Engineer: The target is a DUF6984 family protein from Acinetobacter: MRKLTEQEIYIINKLIGQSNLPVSLPEPLNDLYCEAVDDGGMGSIRVLYEDSNKDILLKAGDIQINYQDVDNTPVNITFLIDENFNFRELDVFKADFSPLCQPWDINNIISILPIKIILSL

The starting nanobody, numbered sequentially, is: QVQLQESGGGLVQPGGSLRLSCAASGFTILNYHMSWVRQAPGEGREWVSSIADGTDTTYYADSVKGRFTIARDNVKNTLYLLMDSLKSDDTAVYYCARRERHGPIISWGQGTQVTVSS

Predicted starting complex, target first:
């Protein structure tokens, strides 16, 4: 496990700040620990809580970051929340499921846009 | 038990159309990033299209952009690939794929054969 980087803190604050959801996260962000999600090298991270258990149902947040890897493959960066709106993960999805060619860089973000969350039945 | 079952493949003439289906069980398809991948004889797997979890954001490989459409039916828990303007180069086995949320494992179906031939 490790602490969040300055770039990760910046992105998390951007996502929460633009969200219309009541997202919560323990503060200060500088004191939070995280770990890499074993997602095949796409770069997702999980924020660690004292109650970090395996069976928490996660749902997509309402803000999408558009990014493009150096191999021109689209990358979606968003956040995942639990049923109580706790911020749980920074979700990095490379569209072809391949690993990122290099770590994402905040200076290369294309756009940050709200998205409609599709409600499940 | 996560299961993916593709269907809808077949023999079609160039310029023709097909709709592939991927029936999913053991998970709710809306909550996962989903992809179509294909494999031509003697070649590696080639990514075709993806749809992002919880949204209608879609992605396409350049070789199929404008011809193929990925869609999701959340009531039937089924992923679709609508293929138009088919070419001989589209001949392949097509697989539906889901990445495990907290692991590197990708779940695959058994595939459905698409053959484009005059």
């Amino acid at each position: 496990m490790r602490k969040l980087t300055e770039q990760e803190i910046y992105i998390i604050n951007k996502l929460i700040g633009q969200s219309n959801l009541p997202v919560s996260l323990p503060e200060p962000l500088n004191d939070l620990y995280c770990e890499a999600v074993d997602d095949g090298g796409m770069g997702s991270i999980r924020v660690l809580y004292e109650d970090s258990n395996k069976d928490i149902l996660l749902k997509a947040g309402d803000i999408q970051i558009n990014y493009q890897d150096v191999d021109n493959t689209p990358v979606n960066i968003t956040f995942l929340i639990d049923e109580n709106f706790n911020f749980r993960e920074l979700d990095v999805f490379k569209a072809d499921f391949s690993p990122l060619c290099q770590p994402w860089d905040i200076n290369n973000i294309i756009s940050i846009l709200p998205i409609k969350i599709i409600l499940s039945l | 038990q996560v299961q993916l079952q593709e269907s809808g493949g077949g023999l079609v003439q160039p310029g023709g159309s097909l709709r592939l289906s991927c029936a999913a069980s053991g998970f709710t398809i809306l909550n996962y990033h989903m992809s179509w991948v294909r494999q031509a004889p003697g070649e590696g797997r080639e990514w075709v299209s993806s749809i992002a979890d919880g949204t209608d954001t879609t992605y396409y490989a350049d070789s199929v952009k404008g011809r193929f459409t990925i869609a999701r039916d959340n009531v039937k828990n089924t992923l679709y690939l609508l293929m138009d303007s088919l070419k001989s180069d589209d001949t392949a086995v097509y697989y539906c794929a889901r990445r495990e949320r907290h692991g590197p494992i990708i779940s695959w179906g058994q595939g459905t054969q698409v053959t484009v031939s005059s």

Analyst: Every structure and binding outcome here is computed rather than measured.

Engineer: What do Ser50Met, Gly54Tyr and Pro104Gln do to the binder?

Analyst: Ser50 contacts target Phe93 and Ala95, Gly54 shares a backbone hydrogen bond with target Ile118, and Pro104 rests against target Asp38. The variant is predicted to bind far more weakly and is dropped. It has no reliable modelled placement, so the cause is unclear.

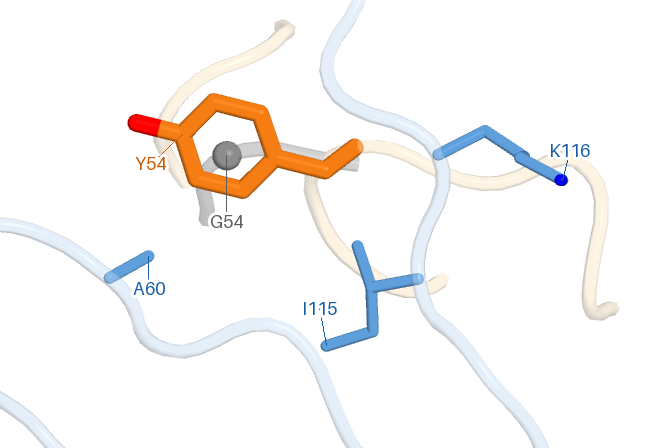
Gly54Tyr near target Ala60, Ile115 and Lys116, with the old residue gray, the new orange and the target's blue. Dashes in these pictures mark polar contacts in a single prediction; only those that persist from model to model count as bonds in the text.

Engineer: What about Gly103Ser in CDR3?

Analyst: Gly103 makes a backbone hydrogen bond with target Asp38. Serine is predicted to improve binding greatly, and this variant becomes the parent for further mutations. The bond persists, binder Asp56 reaches target Ile118, and binder Arg101 forms a salt bridge with target Asp91, which loses its bond to binder His33. Being less flexible, serine may steady the loop.

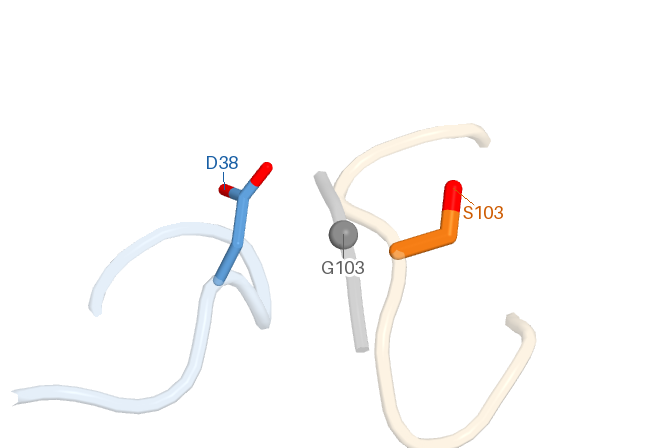
Gly103Ser beside target Asp38.

Engineer: And Thr57Ile in CDR2?

Analyst: Thr57 hydrogen-bonds to target Gln64. Predicted binding is about the same, so the parent stays. Isoleucine trades that bond for packing against target Ile115, while two hydrogen bonds disappear elsewhere. Gains and losses may cancel.

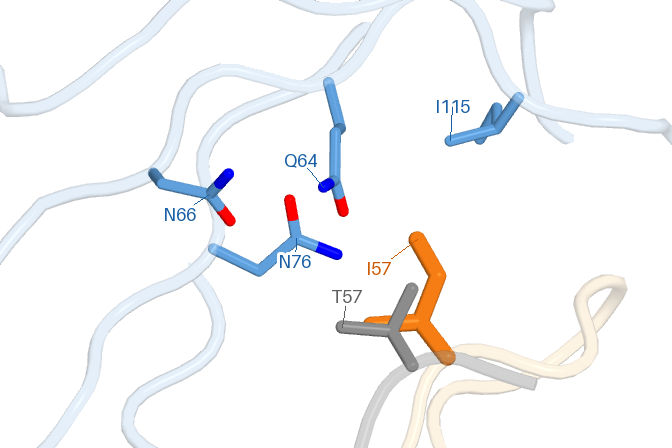
Thr57Ile with target Gln64, Asn66, Asn76 and Ile115.

Engineer: How does His102Gly fare in CDR3?

Analyst: His102 lies against target Val37 and hydrogen-bonds to target Glu89. This variant is expected to be a weaker binder and is set aside. Glycine only grazes the target, and the missing side chain may loosen the loop, since binder Arg99 and Arg101 also lose contacts.

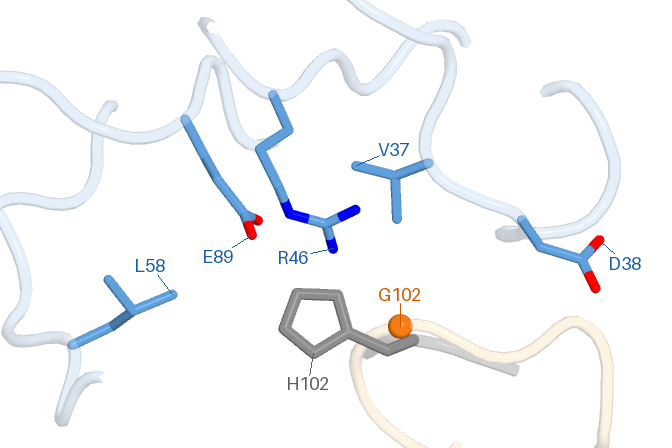
His102Gly near target Val37, Asp38 and Glu89.

Engineer: What happens with Ser50Gly, Gly54Gln and Arg98Asp?

Analyst: Ser50 and Gly54 bond to the target backbone at Ala95 and Ile118, while Arg98 brushes target Phe97. The modelled interface deteriorates, so the parent stands. Gln54 keeps its bond and Asp98 stays marginal, but Gly50 has no stable contact, which may contribute.

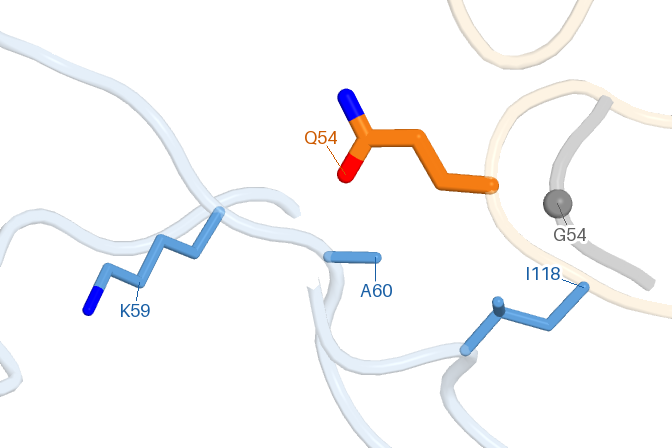
Gly54Gln near target Lys59, Ala60 and Ile118.

Engineer: And Ile51Trp with Asp56Val in CDR2?

Analyst: Ile51 hardly reaches target Phe93, and Asp56 leans on target Ile118. Predicted binding changes little, and neither mutation is kept. Both new residues merely skim the target, suggesting their hydrophobic surface goes unused.

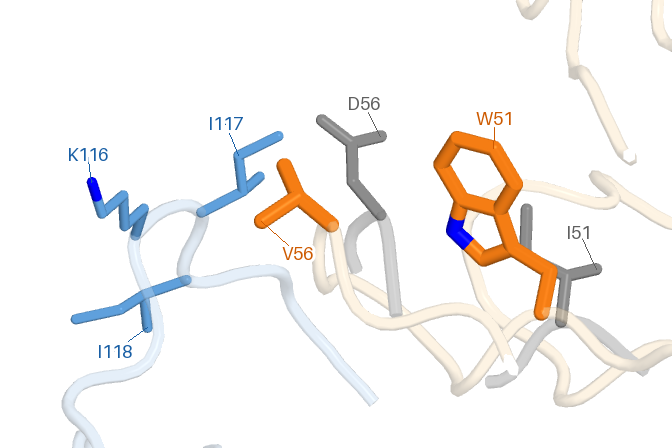
Asp56Val and Ile51Trp with target Lys116, Ile117 and Ile118.

Engineer: This round pairs His33Asp in CDR1 with Ala52Arg in CDR2. What follows?

Analyst: His33 sits against target Phe93 and Phe97, and Ala52 against Phe93. The pair is predicted to bind more tightly and is carried forward. Asp33 retains both aromatic contacts. Arg52 still meets Phe93, adding a hydrogen bond to target Asn76 and a salt bridge to target Asp91. Its long, positive side chain plausibly suits this patch, though the round doesn't separate the mutations.

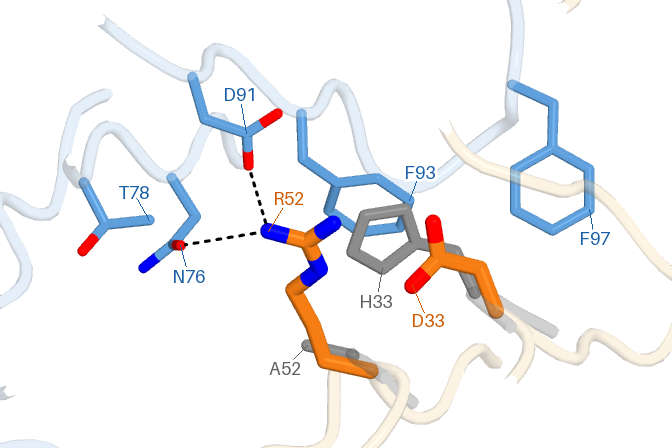
Ala52Arg and His33Asp with target Asn76, Asp91, Phe93 and Phe97.

Engineer: What of Leu30Thr with Arg98Phe?

Analyst: Leu30, in CDR1, nestles against target Ile118 and Ser120, while Arg98 grazes target Phe97. These mutations are predicted to impair binding and are discarded. Phe98 remains peripheral, Thr30 loses steady contact, and binder Gly54 and Asp56 release target Ile118. A hydrophobic residue at position 30 may help hold that target segment.

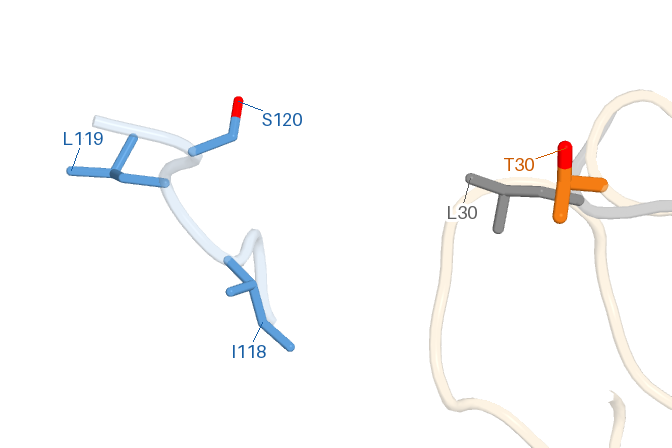
Leu30Thr beside target Ile118, Leu119 and Ser120.

Engineer: And Leu30Val alone?

Analyst: It shortens the same side chain facing target Ile118 and Ser120. Expected binding is essentially unchanged, and leucine stays. Valine keeps only the Ser120 contact, so leucine's full reach seems dispensable.

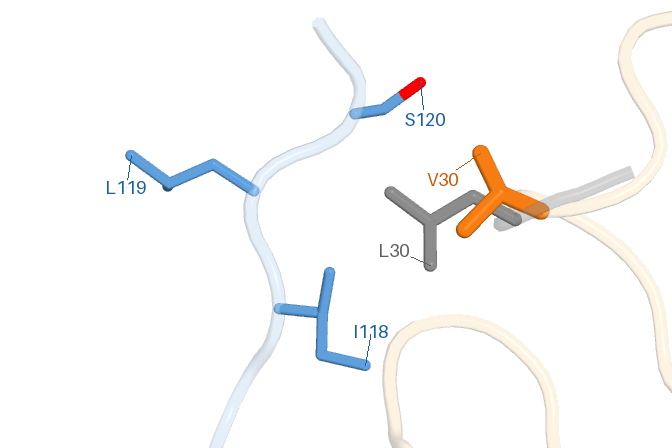
Leu30Val beside target Ile118, Leu119 and Ser120.

Engineer: What does Thr57Ile do on the current parent?

Analyst: Thr57 now makes only glancing contact with target Gln64. This time the modelled interface improves, and the mutation is kept. Ile57 meets target Ile115, and binder Arg52 gains hydrogen bonds to target Thr78 and the Asn76 backbone. With no threonine hydrogen bond to sacrifice, the packing probably becomes a net gain.

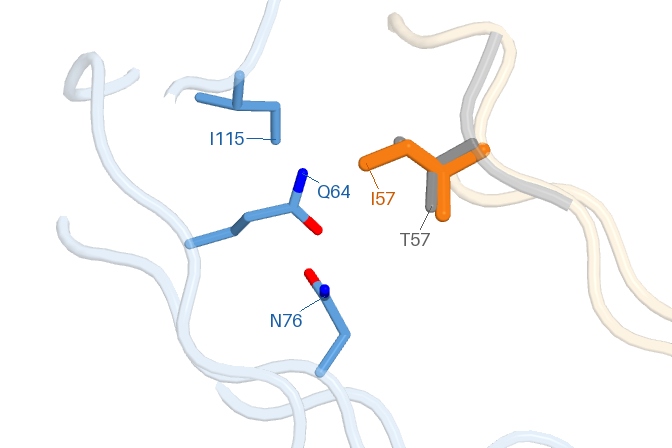
Thr57Ile with target Gln64, Asn76 and Ile115.

Engineer: How about Leu30Tyr, Arg52Trp and Arg98Met?

Analyst: Leu30 touches target Ile118, Arg52 engages target Asn76, Thr78, Asp91 and Phe93, and Arg98 skims target Phe97. A much weaker binder is expected, so the parent remains. The nanobody shifts, with Tyr30 against target Lys116 and Ile118, Trp52 against target Pro74, Val75 and Asn76, and Met98 out of contact. Losing arginine's polar network is a likely contributor.

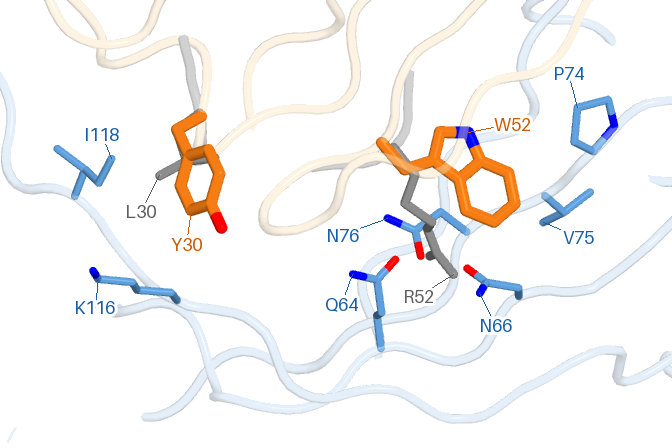
Arg52Trp and Leu30Tyr near target Pro74, Asn76, Lys116 and Ile118, with the old binder overlaid on the new pose.

Engineer: What comes of Asp33His, Glu100Lys and His102Gly?

Analyst: Asp33 contacts target Phe93 and Phe97, Glu100 has no steady partner, and His102 meets target Val37 and Glu89. The combination is predicted to bind more tightly and becomes the parent. His33 keeps both aromatic contacts, Lys100 stays free, and Gly102 only brushes the target. Binder Arg99 gains a bond to the target Phe97 backbone, while Ser103 loses its bond to target Asp38. These contacts don't explain the gain well, especially as His102Gly alone is unfavorable on an earlier parent. Added positive charge may suit this aspartate-rich site.

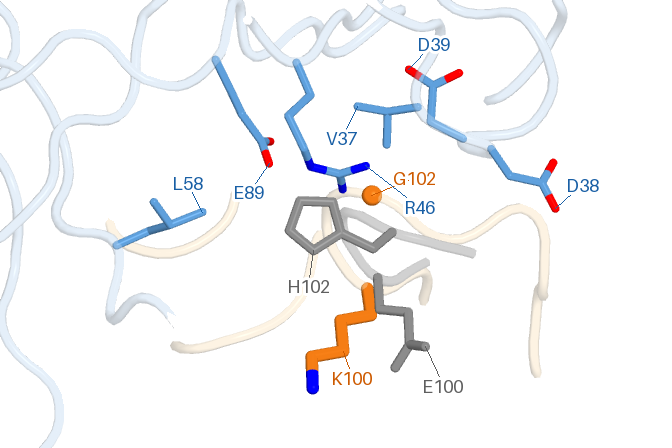
His102Gly and Glu100Lys with target Val37, Asp38, Asp39 and Glu89.

Engineer: And Ile29Leu, His33Asp and Asp53Pro?

Analyst: Of these binder residues, only His33 steadily touches the target, at Phe93 and Phe97. The set is predicted to impair binding and is dropped. Asp33 retains only Phe93, while Leu29 and Pro53 stay out of contact. Reduced contact with Phe97 or proline's constraint on CDR2 could be responsible.

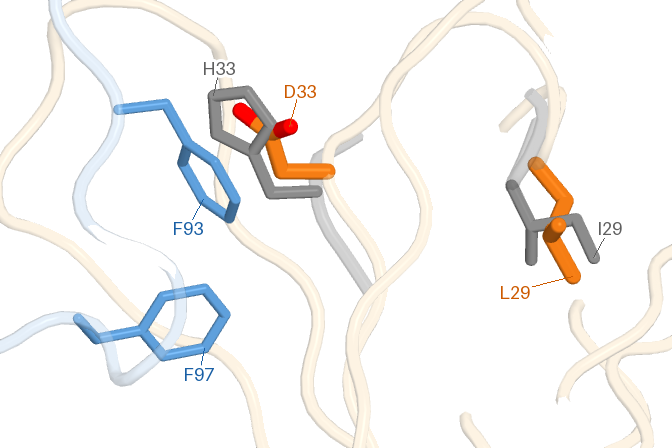
His33Asp and Ile29Leu with target Phe93 and Phe97.

Engineer: What does Leu30Ile change?

Analyst: Leu30 rests on target Ile118 and Ser120. Predicted binding holds level, so the parent is retained. Isoleucine meets target Leu119 instead, apparently an even exchange.

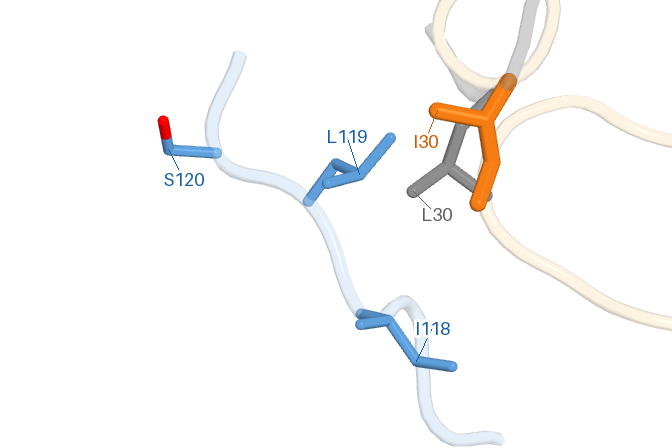
Leu30Ile beside target Ile118, Leu119 and Ser120.

Engineer: How does Ser50Leu fare in CDR2?

Analyst: Ser50 sits against target Phe93 and hydrogen-bonds to the target Ala95 backbone. The variant is predicted to bind far more weakly and is rejected. No dependable bound arrangement emerges. Leucine lacks the hydroxyl and is probably too bulky, which would also fit the earlier methionine variant.

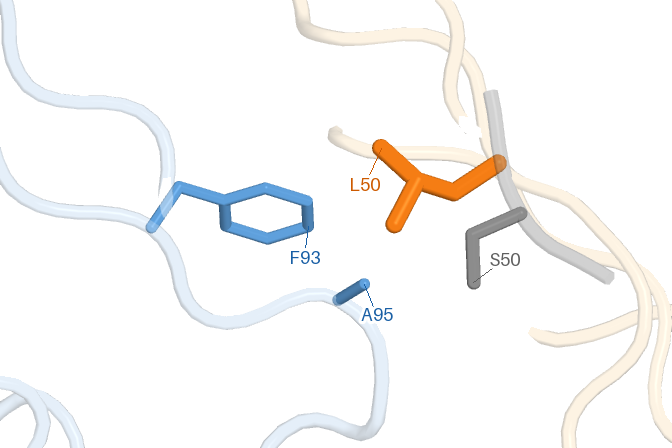
Ser50Leu beside target Phe93 and Ala95.

Engineer: And Ile57Val?

Analyst: Ile57 lies against target Ile115. Expected binding is much the same, and isoleucine stays. Valine preserves that contact, so either branched hydrophobic residue seems adequate.

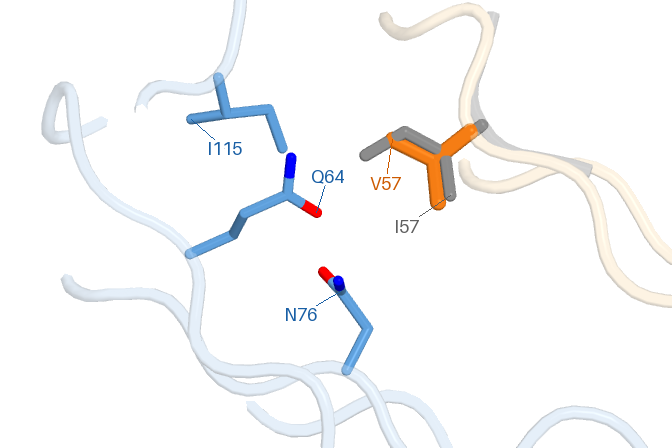
Ile57Val with target Gln64, Asn76 and Ile115.

Engineer: Which design comes out best overall?

Analyst: It carries Ala52Arg, Thr57Ile, Glu100Lys, His102Gly and Gly103Ser, has a confidently modelled interface, and is predicted to bind far more tightly than the start: QVQLQESGGGLVQPGGSLRLSCAASGFTILNYHMSWVRQAPGEGREWVSSIRDGTDITYYADSVKGRFTIARDNVKNTLYLLMDSLKSDDTAVYYCARRKRGSPIISWGQGTQVTVSS

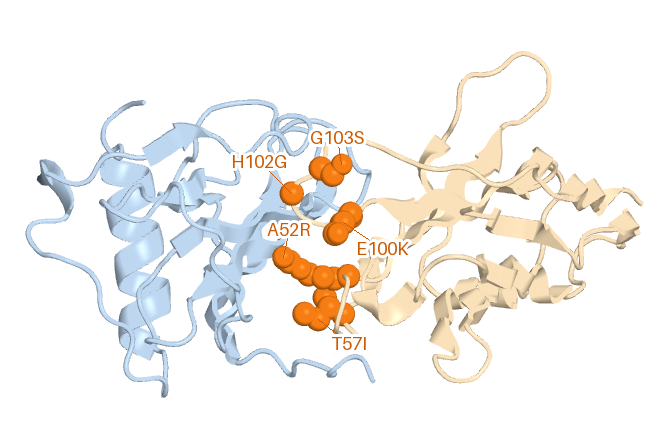
The final complex, with the target pale blue, the binder pale orange and side chains differing from the start as orange spheres.

Engineer: What does this target want from a binder?

Analyst: The predictions favor covering target Phe93 and Phe97, here with binder His33, Tyr59, Arg99 and Ile106, while framework Trp47 and a small, hydrogen-bonding Ser50 hold the target Ala95 backbone. They favor arginine at binder position 52, facing target Asn76 and Asp91, and serine over glycine at 103. Aliphatic side chains at binder positions 30 and 57 suit the target stretch from Ile115 to Ser120, which binder Gly54 holds through its backbone.

The clearest thing to avoid is bulk at position 50. Glycine there, tryptophan at 52, and threonine or tyrosine at 30 are also suspect, though they appear only in combinations. At 57 and 102, a mutation's predicted value may depend on the rest of the binder.